Mutations at the interface of a minibinder against FabG

The binder covered a largely nonpolar surface of bacterial 3-oxoacyl-[acyl-carrier-protein] reductase FabG, comprising the edge of a strand, nearby helices and flanking loops. The 92-residue minibinder laid its first helix across this surface and paired its first strand with the target's strand.

Target sequence: MNDGGSVINISTGLARFSFPGYAAYASMKGAIETLTKYLAKELGERRIRVNVVAPGAIETDFGGGAVRDNENVNQTIASVTALGRAGLPEDIGGVVAFLCTEEARWINAQRIEVSGGMML

Starting binder: DLYEYESDAQAQLIVGLLNSVITKAPNPGNVIMDASVYNIDLAVRRVKEFFKDRKDVEVKRLSDTTVRIVRTKGGVERLRIILRLKKLDHHQ

This is the structural model for those sequences.
């Protein structure tokens, strides 16, 4: 990527809120969040934007599929999420797609949590 | 195995994000998407499988860790995504 364009790094809400068992995962994602700022600064002269997106709890196979398949886990996630439900991959994807557009041209070096307001 | 579940979830997320960019981002030029996964080969396979029937999308693995996804229209490249995969290591 020479001039223009964007870099989208993927982090996690677990870099902001913590659950037992995720320390190594969350630490690596935290490093990616720090790297985002450095890359944005270093690539700015090339007009390349660098942002990191941090998803919340998403209905996938994560955690053995518990968020998607276990009604009690799903309800717990919903109860700690301001928008009242677990997310879907498309909830994150729309934000990522927007970040790639000209309308997002002044969004740079940002951590954008897409969690529905989880764990406030 | 816990890593197998998490690898599959990571691939599901990546595929969803790529599809959203391919579908909704109007001609952003070049996009780099950096993702960390436990299983790079699985993520690549899921991306290829997802787009295999899209005539307007070409997926090519450029290296062990890099995949190129290109959308074309009328033989013209409209959008290029470089997916760069970094292996997470949690064997401890």
């Amino acid at each position: 990527m020479n001039d223009g364009g964007s870099v989208i790094n993927i982090s996690t809400g677990l870099a902001r809120f913590s659950f037992p068992g995720y320390a190594a995962y969350a630490s690596m994602k935290g490093a990616i969040e720090t790297l985002t700022k450095y890359l944005a600064k270093e690539l700015g002269e090339r007009r390349i934007r660098v942002n990191v997106v941090a998803p919340g709890a998403i209905e996938t196979d994560f955690g053995g599929g518990a968020v998607r398949d276990n009604e009690n886990v799903n309800q717990t996630i919903a109860s700690v999420t301001a928008l009242g439900r677990a997310g879907l991959p498309e909830d994150i994807g729309g934000v990522v797609a927007f970040l790639c557009t000209e309308e997002a041209r002044w969004i740079n070096a940002q951590r954008i949590e897409v969690s529905g307001g989880m764990m406030l | 195995d816990l890593y197998e579940y998490e690898s599959d979830a990571q691939a599901q997320l990546i595929v969803g994000l790529l599809n959203s960019v391919i579908t909704k981002a109007p001609n952003p030029g070049n996009v780099i998407m950096d993702a960390s996964v436990y299983n790079i080969d699985l993520a690549v396979r899921r991306v290829k499988e997802f787009f295999k029937d899209r005539k307007d999308v070409e997926v090519k693995r450029l290296s062990d860790t890099t995949v190129r996804i290109v959308r074309t229209k009328g033989g013209v490249e409209r959008l290029r995504i470089i997916l760069r995969l970094k292996k997470l290591d949690h064997h401890q």

Every statement about binding rests on computation, with structures and outcomes predicted rather than measured. Each mutant was made from, and compared with, the best design so far, called the template. Residues belong to the binder unless assigned to the target.

Leu17Tyr with Ser20Pro was predicted to weaken binding greatly. In the first helix, Leu17 had rested against target Ile10, Ile92 and Val96, and the tyrosine no longer reached the valine. Pro20 stayed on target Gly93, but proline lacks the backbone hydrogen that a helix needs for bonding. Either a strained helix or a poorly fitting ring could have been responsible.

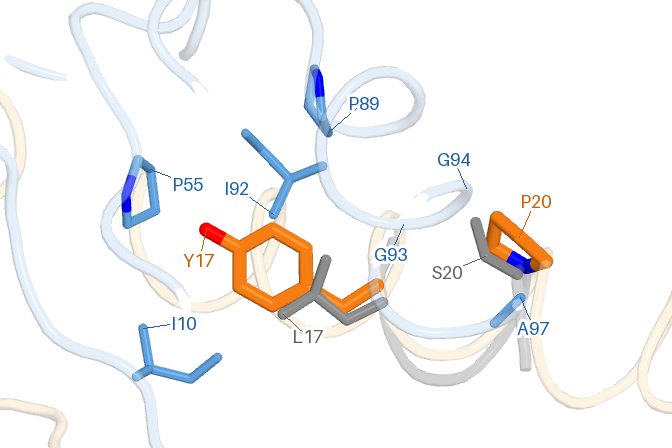
Leu17Tyr and Ser20Pro near target Ile10, Ile92 and Gly93, with old side chains gray, new ones orange and target residues blue. The close-ups each come from a single predicted structure, whose polar contacts are dashed; the text follows the consensus of the predictions, so the two can differ.

Leu13Arg with Val21Trp gave a large predicted loss. Leu13 had grazed target Ile10, Pro55 and Ile92, while Val21 lay on target Val96 and Cys100. The mutant could not be placed reliably, so its contacts were unknown, although a charge and a bulky ring might both have been hard to accommodate.

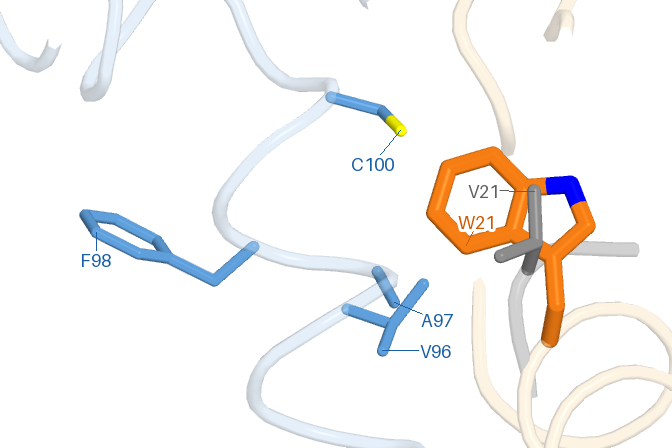
Val21Trp beside target Val96, Ala97 and Cys100.

Asp8Glu was predicted to strengthen binding, and this mutant became the template. Both acids sat in the first helix against target Asp61, so the like charges remained close. The longer side chain may have let the helix settle differently, since Val21 gained contact with target Ala97, but the contacts offered no clear explanation.

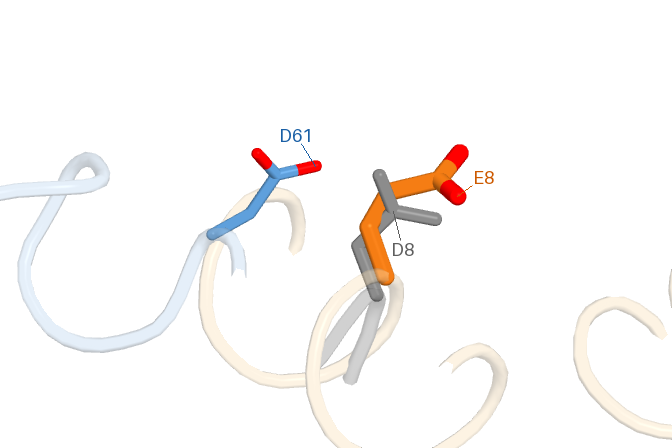
Asp8Glu next to target Asp61.

With Val21Met and Asn30Gln, the modelled interaction became weaker. Methionine reached target Val96, Ala97 and Cys100, just as valine had. On the first strand, Gln30 lost the backbone hydrogen bond to target Ser6, and Asp34 lost its packing against target Asn9. This suggested looser strand pairing, which either mutation could have caused.

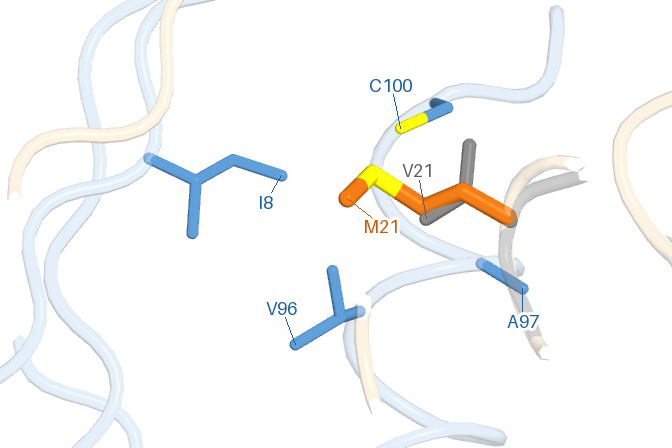
Val21Met among target Ile8, Val96, Ala97 and Cys100.

Leu17Pro and Ala25Leu together produced a large predicted loss. Pro17 touched target Gly93 and Val96 but gave up target Ile10 and Ile92, and it probably distorted the helix. In the following loop, Leu25 made fuller contact with target Cys100 and Thr101 than alanine had, which did not rescue the mutant.

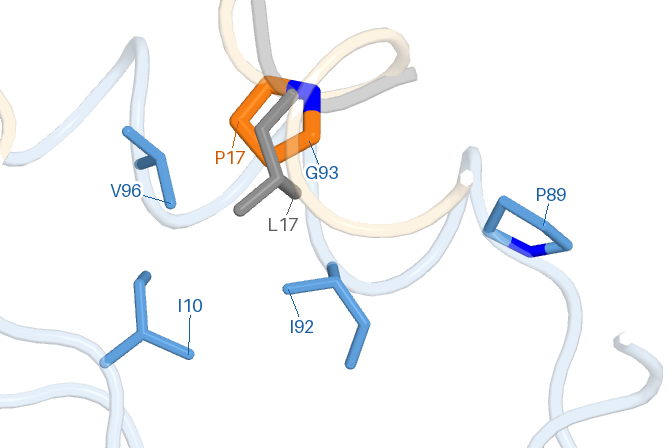
Leu17Pro facing target Ile10, Ile92, Gly93 and Val96.

Ala9Val with Tyr38Leu was predicted to weaken binding. Position 9 shifted from target Asp61 and Phe62 to target Thr60, while Tyr5 and Glu6 lost their hold on the same loop. The branched valine may have displaced this end of the helix, although loop residue 38 also lost a faint contact with target Tyr25.

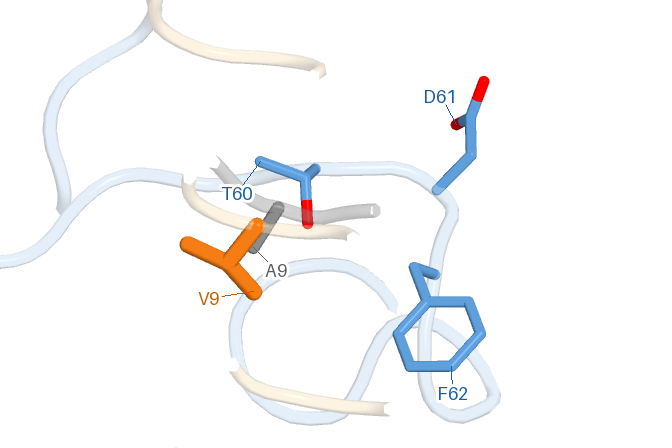
Ala9Val alongside target Thr60, Asp61 and Phe62.

Glu8Gln with Met33Lys made the modelled interaction much weaker, and no dependable bound structure emerged. Glutamine removed a negative charge that had sat beside target Asp61. Lysine added a charge where Met33 had brushed target Ile8 and Val96. That nonpolar setting made lysine the likelier cause, although it was not tested alone.

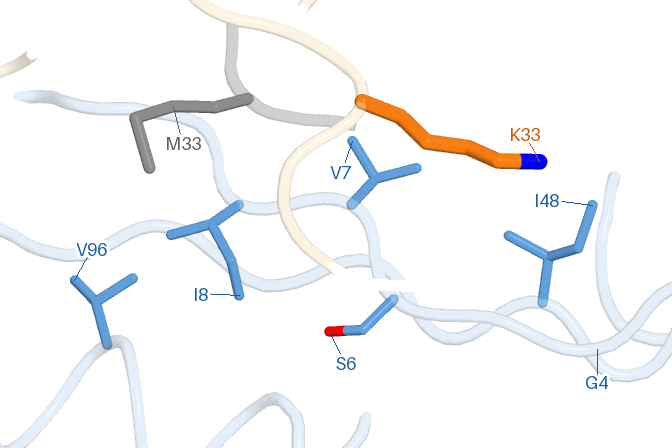
Met33Lys near target Ser6, Val7, Ile8 and Val96.

Leu17Ile with Asp34Asn gave a large predicted gain, and both mutations were carried forward. Ile17 kept target Ile92 and Val96 and exchanged target Ile10 for target Gly93. Asn34 retained the backbone hydrogen bonds to target Ile8 and Ile10 and added a hydrogen bond to target Asn9. Nearby, Ala35 met target Ile10, Leu13 met target Pro89, and Glu8 moved away from target Asp61. A neutral amide, which can both donate and accept hydrogen bonds, may have suited the strand interface better than an acid, but the two mutations' contributions could not be separated.

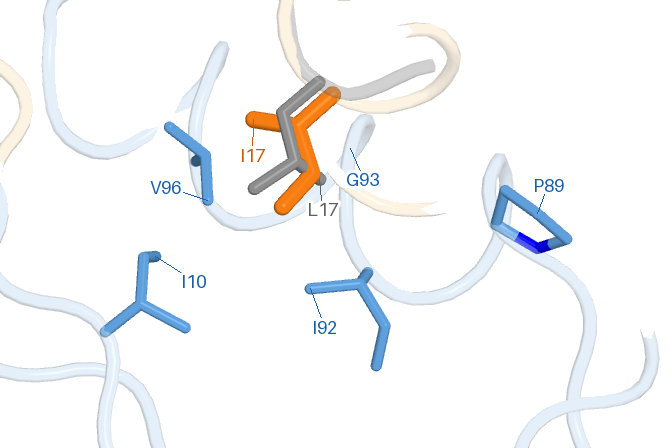
Leu17Ile facing target Ile10, Ile92, Gly93 and Val96.

Gln12Lys with Val21Trp led to a predicted loss. Lys12 kept target Thr60 and formed a salt bridge with target Asp61, and Trp21 extended to target Cys100. However, Asn30 lost its backbone hydrogen bond to target Ser6. The large ring may have pushed the neighbouring strand out of position, outweighing the new contacts.

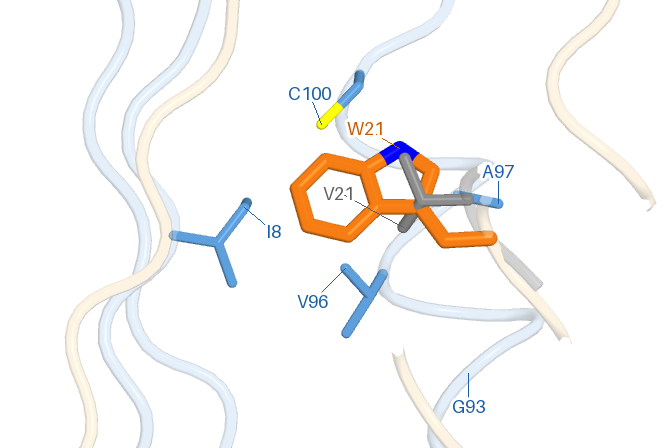
Val21Trp among target Ile8, Val96, Ala97 and Cys100.

Ser20Phe weakened the modelled interaction. Serine had lain against target Gly93, whereas phenylalanine spread over target Glu90, Gly93, Gly94 and Ala97. Glycines allow helices to approach closely, so a bulky ring may have held the two helices apart even while touching more residues.

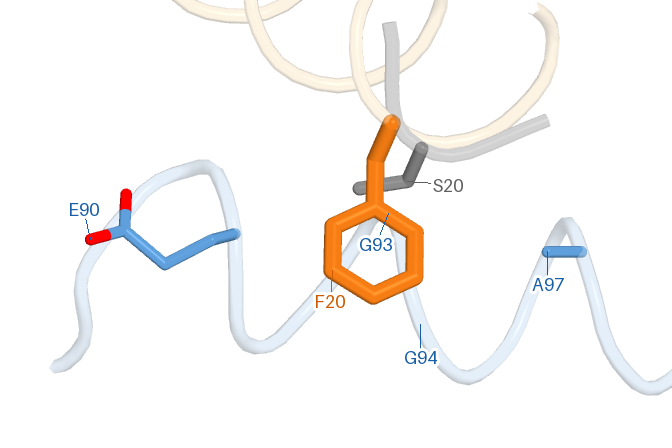
Ser20Phe over target Glu90, Gly93, Gly94 and Ala97.

For Gln10Gly with Met33Glu, the predicted loss was large. Gly10 lost a marginal contact with target Tyr25 and may have destabilized the helix. Glu33 made backbone hydrogen bonds to target Ile8 and Ile10, but Ala35 lost contact with the latter. As with lysine earlier, a charge at position 33 probably suited these nonpolar neighbours poorly.

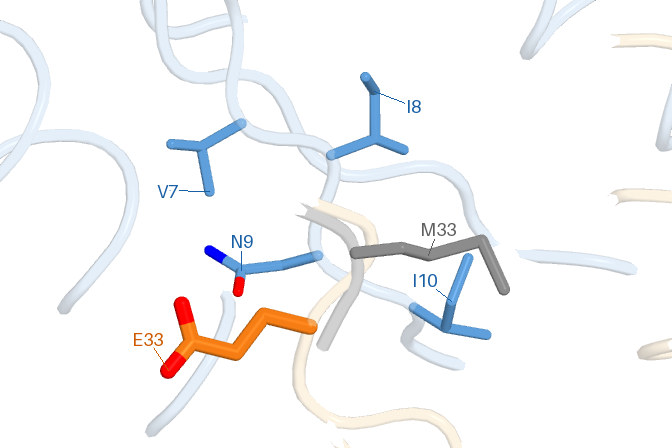
Met33Glu along target Val7, Ile8, Asn9 and Ile10.

Gln12Glu with Met33Ile left predicted binding about the same, and the template was retained. Glu12 added hydrogen bonds to the backbone of target Asp61 and Phe62 but brought its charge close to that aspartate. Ile33 sat more firmly on target Ile10 than methionine had. Favorable and unfavorable effects may have cancelled.

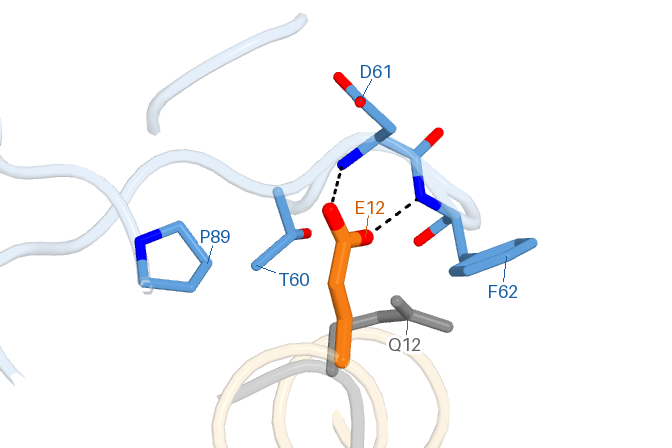
Gln12Glu beside target Thr60, Asp61 and Phe62.

Pro28Ala with Met33Ile made the modelled interaction stronger, and both entered the template. Loop residue Ala28 reached target Cys100, whereas proline had made no consistent contact. Ile33 only brushed target Ile8, Ile10 and Val96. Elsewhere, Ile17 gained target Ile10 and Ser36 formed a hydrogen bond to target Lys29, while Leu88 left target Met28. Freeing the loop from proline's constraint may have helped, but neither mutation was tested alone.

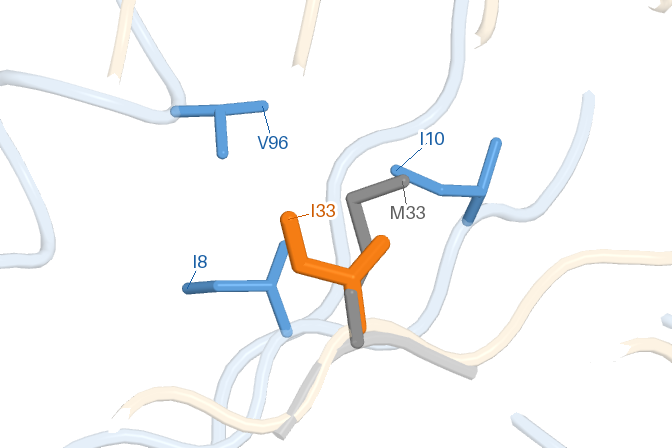
Met33Ile near target Ile8, Ile10 and Val96.

Gln12Lys with Val21Phe brought no appreciable change in predicted binding and was not kept. Lys12 lost the glutamine's hydrogen bond to the backbone of target Asp61 and formed no salt bridge this time. Phe21 added target Cys100, and Ser20 bonded to the backbone of target Gly94, but Ile17 lost target Ile10 and Ile92.

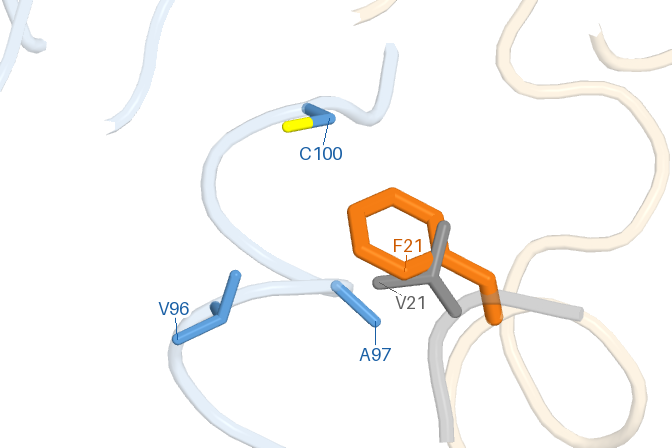
Val21Phe against target Val96, Ala97 and Cys100.

With Gln12Asn and Val21Phe, the modelled interaction was essentially unchanged, and the template stood. The shorter Asn12 only skimmed target Thr60, Asp61 and Pro89. Phe21 and Ser20 made the same new contacts as in the preceding mutant, Ile17 lost the same ones, and Leu13 left target Pro89. The repeated pattern suggested that phenylalanine gained contact at the expense of the previous helical turn.

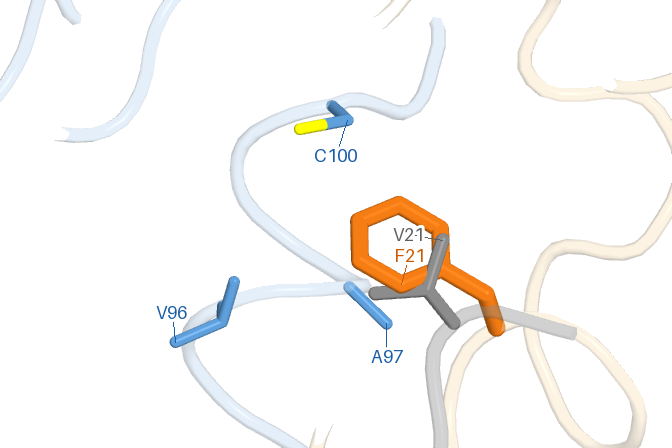
Val21Phe beside target Val96, Ala97 and Cys100.

Ala9Leu with Gln92Asn was predicted to weaken binding. Leu9 kept target Thr60 and added target Glu59. At the binder's C terminus, Asn92 lost light contacts with target Gly21, Ala24 and Tyr25. Leu88 also left target Tyr25, and Ser36 lost its hydrogen bond to target Lys29. Either crowding at position 9 or a loosened tail could have accounted for the result.

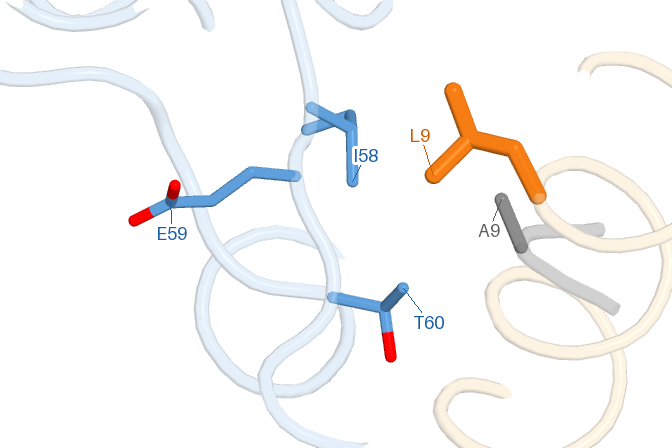
Ala9Leu next to target Ile58, Glu59 and Thr60.

The best design overall carried Asp8Glu, Leu17Ile, Pro28Ala, Met33Ile and Asp34Asn. Its interface was modelled with confidence, and it was predicted to bind much more strongly than the starting binder.

Final binder: DLYEYESEAQAQLIVGILNSVITKAPNAGNVIINASVYNIDLAVRRVKEFFKDRKDVEVKRLSDTTVRIVRTKGGVERLRIILRLKKLDHHQ

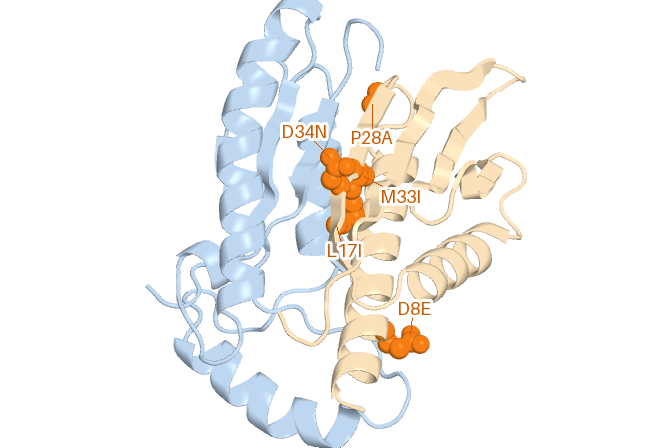
The final complex, with the target pale blue, the binder pale orange and side chains that differ from the start as orange spheres.

Overall, the predictions favored a binder strand that paired through the backbone of positions 30, 32 and 34 with target Ser6, Ile8 and Ile10. Along it, they favored a nonpolar residue at 33 and a neutral amide at 34 facing target Asn9. On the helix, the preferred design placed aliphatic side chains at 13, 17 and 21 against target Ile10, Pro89, Ile92, Val96 and Ala97. Small residues suited position 20 opposite target Gly93, position 9 by target Thr60 and loop position 28 by target Cys100. Glutamate was preferred to aspartate at 8, and position 12 tolerated several polar side chains.

The predictions argued against a bulky ring at 20. Less directly, because the mutations came in pairs, they also disfavored proline or glycine within the helix, charges at 13 or 33, larger side chains at 9 and tryptophan at 21. Added side-chain contacts brought no predicted gain when the strand pairing was loosened.